# Substitutions in a minibinder against 5-formyltetrahydrofolate cyclo-ligase

The target is 5-formyltetrahydrofolate cyclo-ligase, an enzyme of folate metabolism, from Alphaproteobacteria. The site combines a helical surface rich in lysine and arginine with loops that offer hydrophobic side chains and exposed backbone.

Target sequence: MTDLAARKASARKTAFAARKSAFAAGQGEACDHLLAALMRFSGAPLAGYLPIRSEIDPRPAMAAHRGTVGVPVIADAGQPLTFRAWTPEAPLIPGPFGAFVPETGAEIAPRVLIVPLVAFDRRGYRLGYGGGFYDRTLERLRAAGPVTAIGFAFAAQELDTVPVEPTDQPLDLIVTETGPILPPPRDSLRDPGRG

Starting minibinder, 79 residues: MKEFKKGIREMYKIAKNKELSIKEIGKQLREKIKEYIKDLKEYMTADNYEVLKMYVEMMEDDGDEEALEFAKILIGIFL

In silico complex, binder last:
């Protein structure tokens, strides 16, 4: 067992507990802050998500966004996510492993993504749920052109320092119920976690 | 690889067993992880292995329904 993987798991467990408490208290102005952050992407394709359990809910901001909105679909193990077009009125069906997905819809290529997470730090690194789907997705999208990754979370999910690997893809912005957090530019994060 | 896939299929069946409490699912998954530990460590990243153990611990200790849901997702990607 590597020390890094164990540190990540311990950090996730702490953050899950914090998120559940924050979820019970409500998400306040979180979607107002998210909408404000999305204004400069009006007209651009947006990837949101349909919340699972105690995840903060981005749907009000997704519904208000001017432009195509998609939600994640797991294509295959080890592959990046795809994004299926979504509207607030879209009929939903159960996904194979989690949140609902739209019954039908075109695949979209997002310019901006709302990224779910378990934990984050002010450098823009996050811990997800395992599987590495958003890291692979951001790697592919960023290789093809500029994209903006916005982490959406309760403030209580912040850690002092997220343990990181070289393949972890940082966020460009984090939005919580307390407002936006602007990490350093991605290029300045080239050597994360170097002691 | 054959033993890894066998272990994954057995764990998935346990995780989906609606006749078991979440705590009992957690206990049985912990026992399966122990049974297949060599294969799991060989074919899963260290991060995925530790995350799986964390979800199973949360299920066994607390009956955590959210941990069960994410454990099913994680196990499912290896089917």
């Amino acid at each position: 067992m590597t020390d890094l993987a164990a540190r990540k798991a311990s950090a996730r467990k702490t953050a899950f507990a914090a998120r559940k408490s924050a979820f019970a208290a409500g998400q306040g102005e979180a979607c107002d802050h998210l909408l404000a952050a999305l204004m400069r992407f009006s007209g651009a394709p947006l990837a949101g998500y349909l919340p699972i359990r105690s995840e903060i809910d981005p749907r009000p901001a997704m519904a208000a966004h001017r432009g195509t909105v998609g939600v994640p679909v797991i294509a295959d193990a080890g592959q990046p996510l795809t994004f299926r077009a979504w509207t607030p009125e879209a009929p939903l069906i159960p996904g194979p492993f989690g949140a609902f997905v739209p019954e039908t819809g075109a695949e979209i290529a997002p310019r901006v993504l709302i990224v779910p997470l378990v934990a984050f730090d002010r450098r823009g690194y996050r811990l997800g749920y395992g599987g590495g789907f958003y890291d692979r997705t951001l790697e592919r999208l960023r290789a093809a052109g500029p994209v903006t990754a916005i982490g959406f979370a309760f403030a209580a999910q912040e850690l002092d320092t997220v343990p990181v690997e070289p393949t972890d893809q940082p966020l460009d912005l984090i939005v919580t119920e307390t407002g936006p957090i602007l990490p350093p530019p991605r290029d300045s994060l080239r050597d994360p976690g170097r002691g | 690889m054959k033993e890894f896939k066998k272990g994954i299929r057995e764990m998935y069946k346990i995780a989906k067993n609606k006749e078991l409490s979440i705590k009992e699912i957690g206990k049985q998954l912990r026992e399966k992880i122990k049974e297949y530990i060599k294969d799991l460590k060989e074919y899963m990243t260290a991060d995925n292995y530790e995350v799986l153990k964390m979800y199973v611990e949360m299920m066994e200790d607390d009956g955590d329904e959210e941990a069960l849901e994410f454990a099913k997702i994680l196990i499912g990607i290896f089917l």

The binder meets the site mainly through helices 3 and 4. Structures and outcomes alike are computed rather than measured, so every verdict on binding is a prediction drawn from a model of the interface. Each mutant is made from, and compared with, the best design so far, called the parent.

## E65→A and F70→M

What happens when helix 4 trades an acid for alanine and an aromatic ring for methionine?

Prediction: The pair is predicted to be strongly damaging. Binder E65 forms a salt bridge with target R53, which alanine cannot make. M70 keeps the contacts of F70 with target I52 and Y129 but loses F16. Binder N48 and Y55 also lose their hydrogen bonds to the target backbone, and M58 parts from target F16. Neither substitution can be blamed alone.

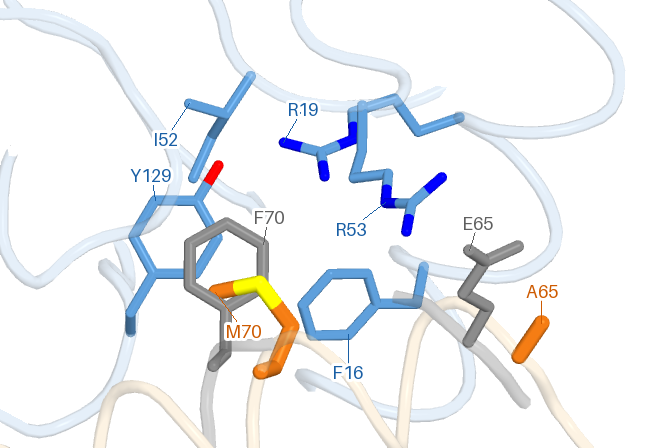
F70→M and E65→A near target F16, I52, R53 and Y129, with old side chains in gray, new ones in orange and target residues in blue. Only one of the repeated predictions is pictured each time, with dashes for its possible hydrogen bonds; the text counts only contacts that most of the models share.

## E66→Q

How does a neutral amide compare with the acid at binder position 66?

Prediction: This substitution is predicted to be damaging. E66 makes a salt bridge with target R19 and a hydrogen bond to target S54. Glutamine still hydrogen-bonds to R19, but gives up S54 and a contact with target K20. The two side chains are similar in size, so the negative charge probably matters in these basic surroundings.

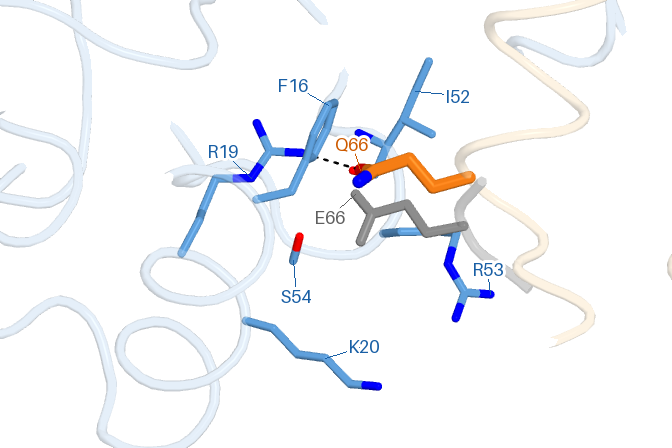
E66→Q among target F16, R19, K20, R53 and S54.

## L74→F

What does an aromatic ring do at position 74 of helix 4?

Prediction: The ring is predicted to be advantageous. Leucine only grazes target G131, whereas phenylalanine rests against G130. Glycines leave their backbone accessible, and a larger, flat side chain may cover it better. Binder E66 loses contact with target F16, but the mutant still comes out ahead and becomes the parent.

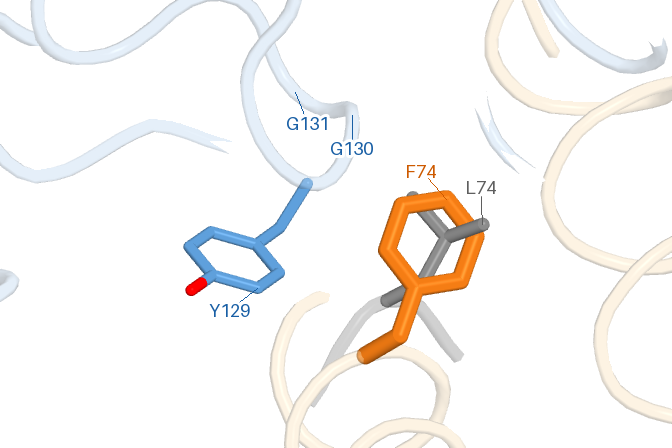
L74→F beside target Y129, G130 and G131.

## V56→P

How does helix 3 respond to a proline?

Prediction: Proline is predicted to be tolerated, and the parent stays. Neither residue has a steady contact with the target. Binder Y55 and E66 lose hydrogen bonds to the backbone of target Y129 and S54, respectively. Proline also tends to disrupt helices, and the contacts do not explain why it costs nothing evident here.

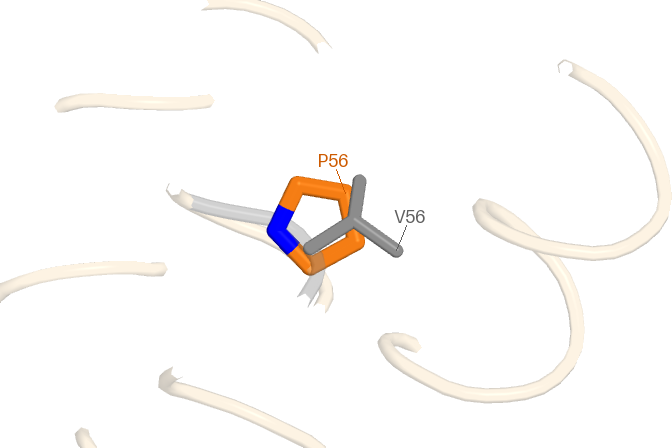
V56→P, with no target residue close enough to draw.

## N48→F and E69→Y

What follows when two polar interface residues become aromatic?

Prediction: Together they are predicted to be strongly damaging. Binder F48 lies against target G131 but cannot make the side-chain hydrogen bond of N48. Binder Y69 touches target I52 and R53, without the salt bridge that E69 makes to R53. Binder F74 gains contact with target Y129, while V51, Y55 and M58 on helix 3 each lose an interaction. The added bulk seems a poor exchange for specific polar pairings.

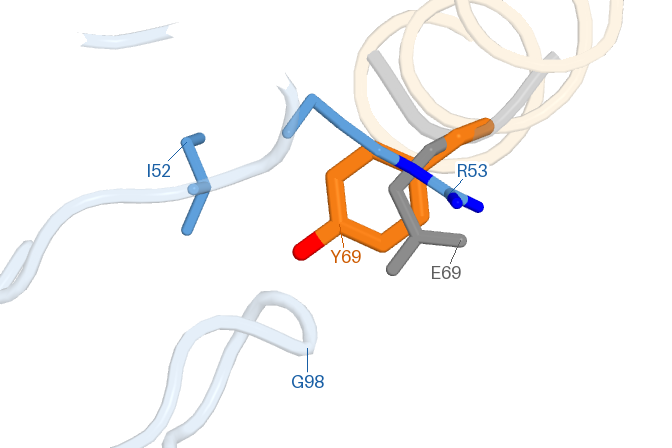
E69→Y near target I52, R53 and G98.

## M44→L

Does it matter whether binder loop position 44 holds methionine or leucine?

Prediction: The exchange is predicted to be tolerated. Neither side chain steadily touches the target, which fits an essentially unchanged result. The parent keeps methionine.

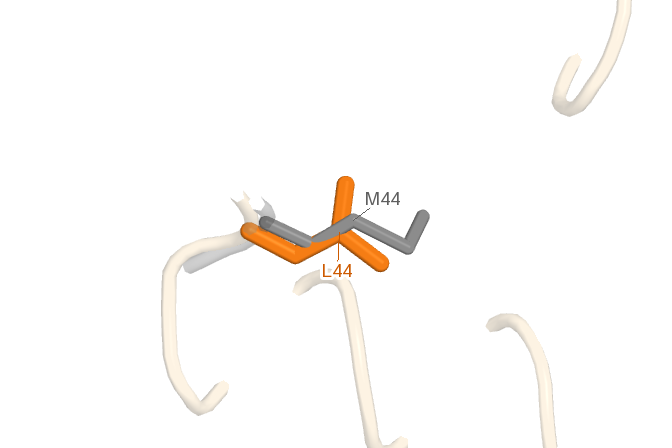
M44→L, with no target residue near enough to show.

## E65→D

What is the effect of a shorter acid at binder position 65?

Prediction: Aspartate is predicted to be tolerated, though it is not carried forward. It retains the salt bridge with target R53 and replaces the packing of glutamate with a backbone hydrogen bond to that residue. Charge appears to count for more than length here.

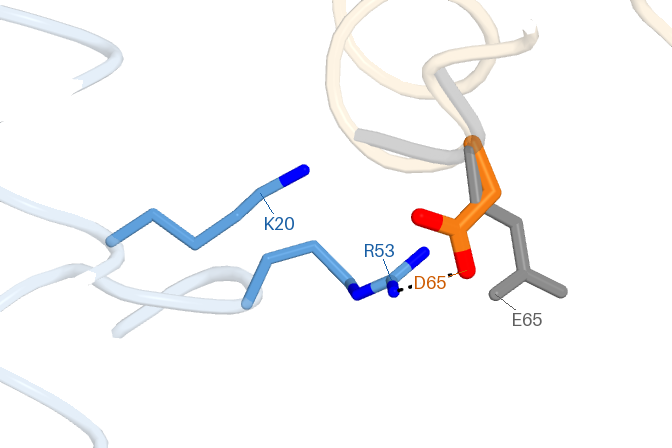
E65→D beside target K20 and R53.

## F70→Y

What does a hydroxyl on the ring of binder F70 change?

Prediction: It is predicted to be tolerated, and the parent retains phenylalanine. Tyrosine sits against the same target residues, F16, I52 and Y129, and adds hydrogen bonds to target R19 and the I52 backbone. These bring no clear gain, perhaps because they only repay the cost of removing the hydroxyl from water.

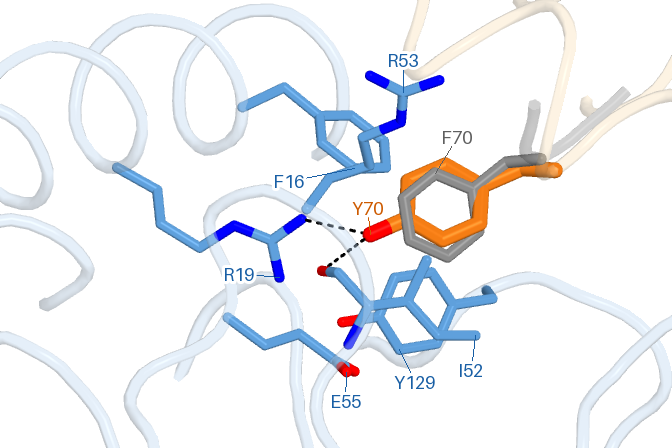
F70→Y among target F16, R19, I52 and Y129.

## N48→R and F70→Q

How does the binder fare with a positive charge at 48 and an amide at 70?

Prediction: This mutant is predicted to be severely damaging. R48 loses the hydrogen bond to target G131 and sits near the like charge of target R136. Q70 keeps target Y129 but leaves F16 and I52. Binder E66 regains target F16 while losing its bond to the S54 backbone. Repulsion and reduced hydrophobic contact may both contribute.

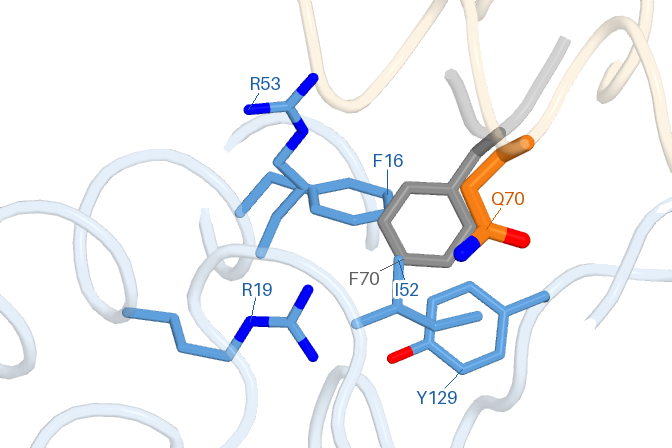
F70→Q with target F16, I52 and Y129.

## E57→F and E65→P

What if two binder glutamates give way to phenylalanine and proline?

Prediction: The combination is predicted to be damaging. F57 lies along target K13, where E57 forms a salt bridge. P65 only brushes target R53, the salt-bridge partner of E65. Lost charge pairing is a likely cause, although the share of each position is unknown.

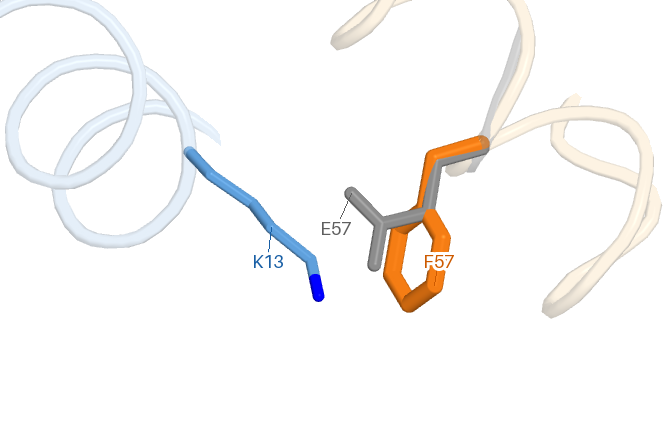
E57→F beside target K13.

## D64→I

What does a hydrophobic residue do in the loop between helices 3 and 4?

Prediction: Isoleucine is predicted to be damaging. Binder D64 forms a salt bridge with target K20, whereas I64 finds no lasting partner. This suggests that even a charge pair made from a loop helps support the interface.

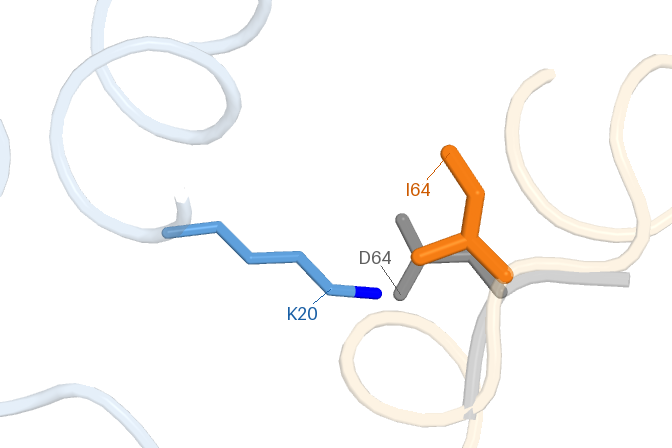
D64→I near target K20.

## I73→T

How does a smaller, polar side chain perform at binder position 73?

Prediction: The substitution is predicted to be damaging. In the parent, I73 lightly touches target I52, F97 and A99, while threonine only skims F97. Those contacts are faint, but isoleucine may shelter this nonpolar patch from water better than threonine can.

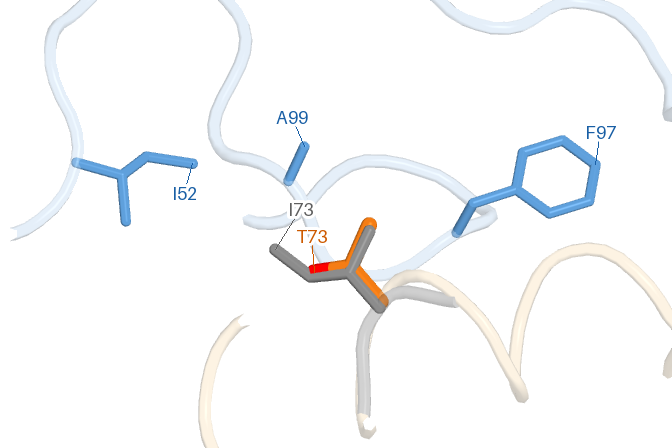
I73→T near target I52, F97 and A99.

## M44→L and N48→D

What happens when leucine at 44 is paired with an acid at 48?

Prediction: The pair is predicted to be advantageous, and both substitutions join F74 in the new parent. Binder position 44 still has no steady target contact, and D48 preserves the hydrogen bond of N48 to the target G131 backbone. Since M44→L alone makes little difference to the same parent, the gain probably comes from D48. No new contact explains it, though the acid may suit the positive charge of target residues such as R136.

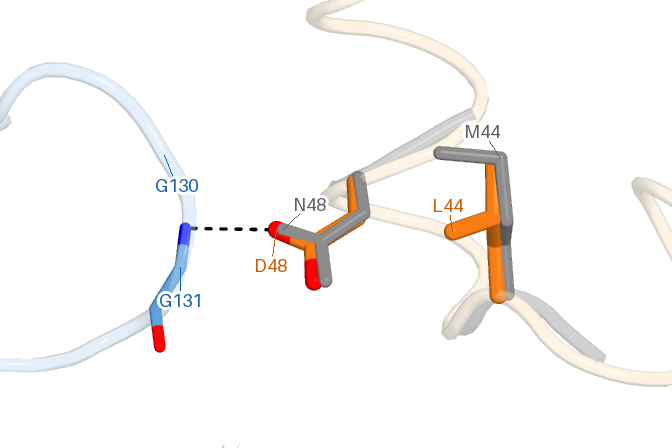
N48→D and M44→L, with target G130 and G131.

## F70→L

How does an aliphatic side chain compare with the ring at binder position 70?

Prediction: Leucine is predicted to be tolerated, leaving the parent unchanged. It loses target I52 but stays against F16 and Y129. An aromatic ring therefore seems unnecessary, perhaps as long as a nonpolar group still reaches both target rings.

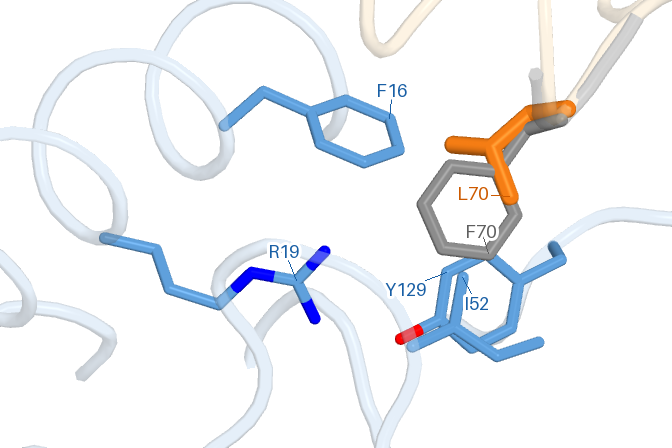
F70→L among target F16, R19, I52 and Y129.

## G76→A

What does an added methyl group do at position 76 of helix 4?

Prediction: Alanine is predicted to be tolerated. Glycine hardly reaches target F97, and alanine makes fuller contact. Meanwhile, binder D47 comes near the like charge of target E165, which might offset any benefit. The parent keeps glycine.

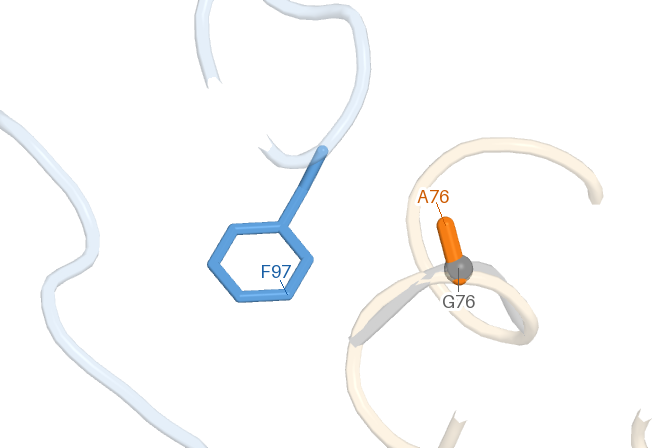
G76→A beside target F97.

## A46→I and F74→H

What results from a bulkier residue at 46 together with histidine at 74?

Prediction: These substitutions are predicted to be strongly damaging. Binder I46 settles against target A5, where alanine only grazes T2 and A5. Binder H74 loses the contact of F74 with target G130 and merely brushes Y129. Given the earlier gain from phenylalanine, the smaller, more polar ring is a plausible cause, but I46 cannot be excluded.

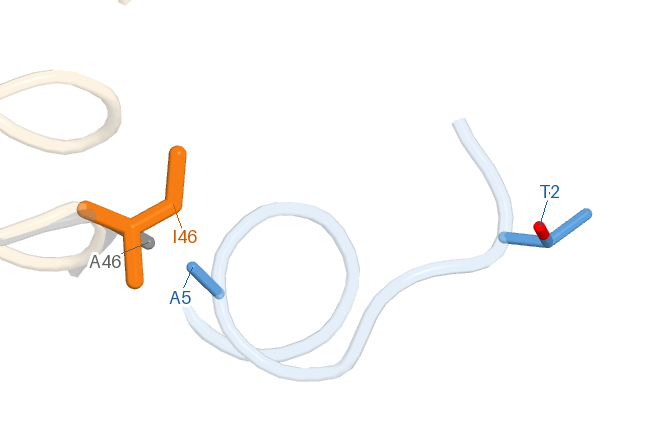
A46→I near target T2 and A5.

## Y55→L and E57→R

How does helix 3 fare with a ring removed and a charge reversed?

Prediction: The double substitution is predicted to be severely damaging. Binder Y55 contacts target F16 and hydrogen-bonds to the Y129 backbone, and leucine does neither. R57 replaces the salt bridge to target K13 with a glancing contact between like charges. Binder V51 and E69 also lose touch with target G130 and I52, respectively. Either substitution could contribute.

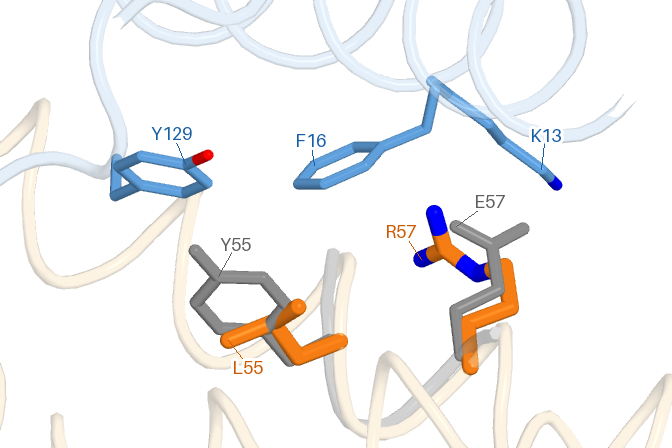
Y55→L and E57→R with target K13, F16 and Y129.

## E50→Q

What does removing the charge at binder position 50 do?

Prediction: Glutamine is predicted to be tolerated and is not carried forward. Both side chains rest against target A5 and A6. Unlike binder E66, this glutamate has no salt bridge to lose, which may explain why the same exchange matters so little here.

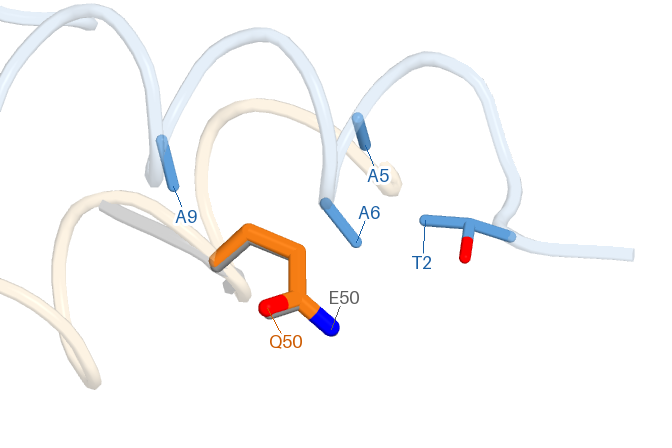
E50→Q near target T2, A5, A6 and A9.

## The design with M44→L, N48→D and L74→F

The best design overall carries these three substitutions. Together they are predicted to be strongly advantageous relative to the start, and the interface is modelled with confidence.

Final sequence: MKEFKKGIREMYKIAKNKELSIKEIGKQLREKIKEYIKDLKEYLTADDYEVLKMYVEMMEDDGDEEALEFAKIFIGIFL

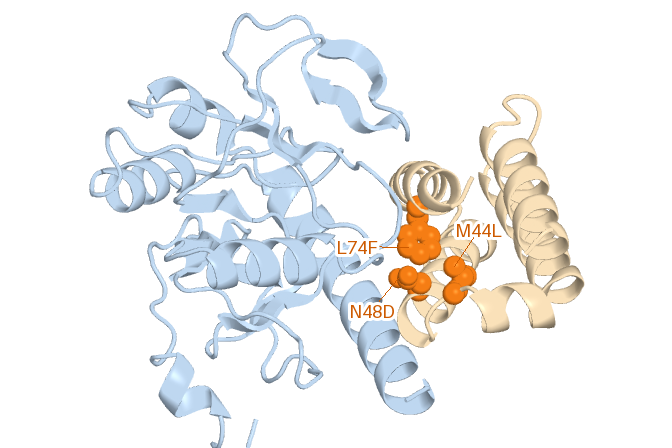
The final complex, with the target in pale blue, the binder in pale orange and the side chains from M44→L, N48→D and L74→F as orange spheres.

## What this target wants from a binder

The predictions favor acids facing the basic residues of the target. Binder D47 pairs with target R12, E57 with K13, D64 with K20, E66 with R19, and both E65 and E69 with R53. Single substitutions support the acids at 64 and 66 most directly. Position 65 accepts either acid, and position 50 needs no charge. At 48, aspartate appears preferable, adding charge while keeping the hydrogen bond to target G131.

They also favor nonpolar cover for target F16 and the nearby loops. Binder V51, M54, Y55 and M58 supply it from helix 3, with Y55 also bonding to the target backbone, though none is tested alone. On helix 4, position 70 accepts phenylalanine, tyrosine or leucine, 73 prefers isoleucine to threonine, and 74 does best with phenylalanine against target G130. Binder I77 and F78 extend this surface in the model.

The predictions argue against removing salt bridges, placing positive charge near target K13 or R136, and making the hydrophobic face of helix 4 smaller and more polar, although several of these warnings rest on paired substitutions. Extra contacts alone, as with binder Y70 or A76, do not ensure better predicted binding.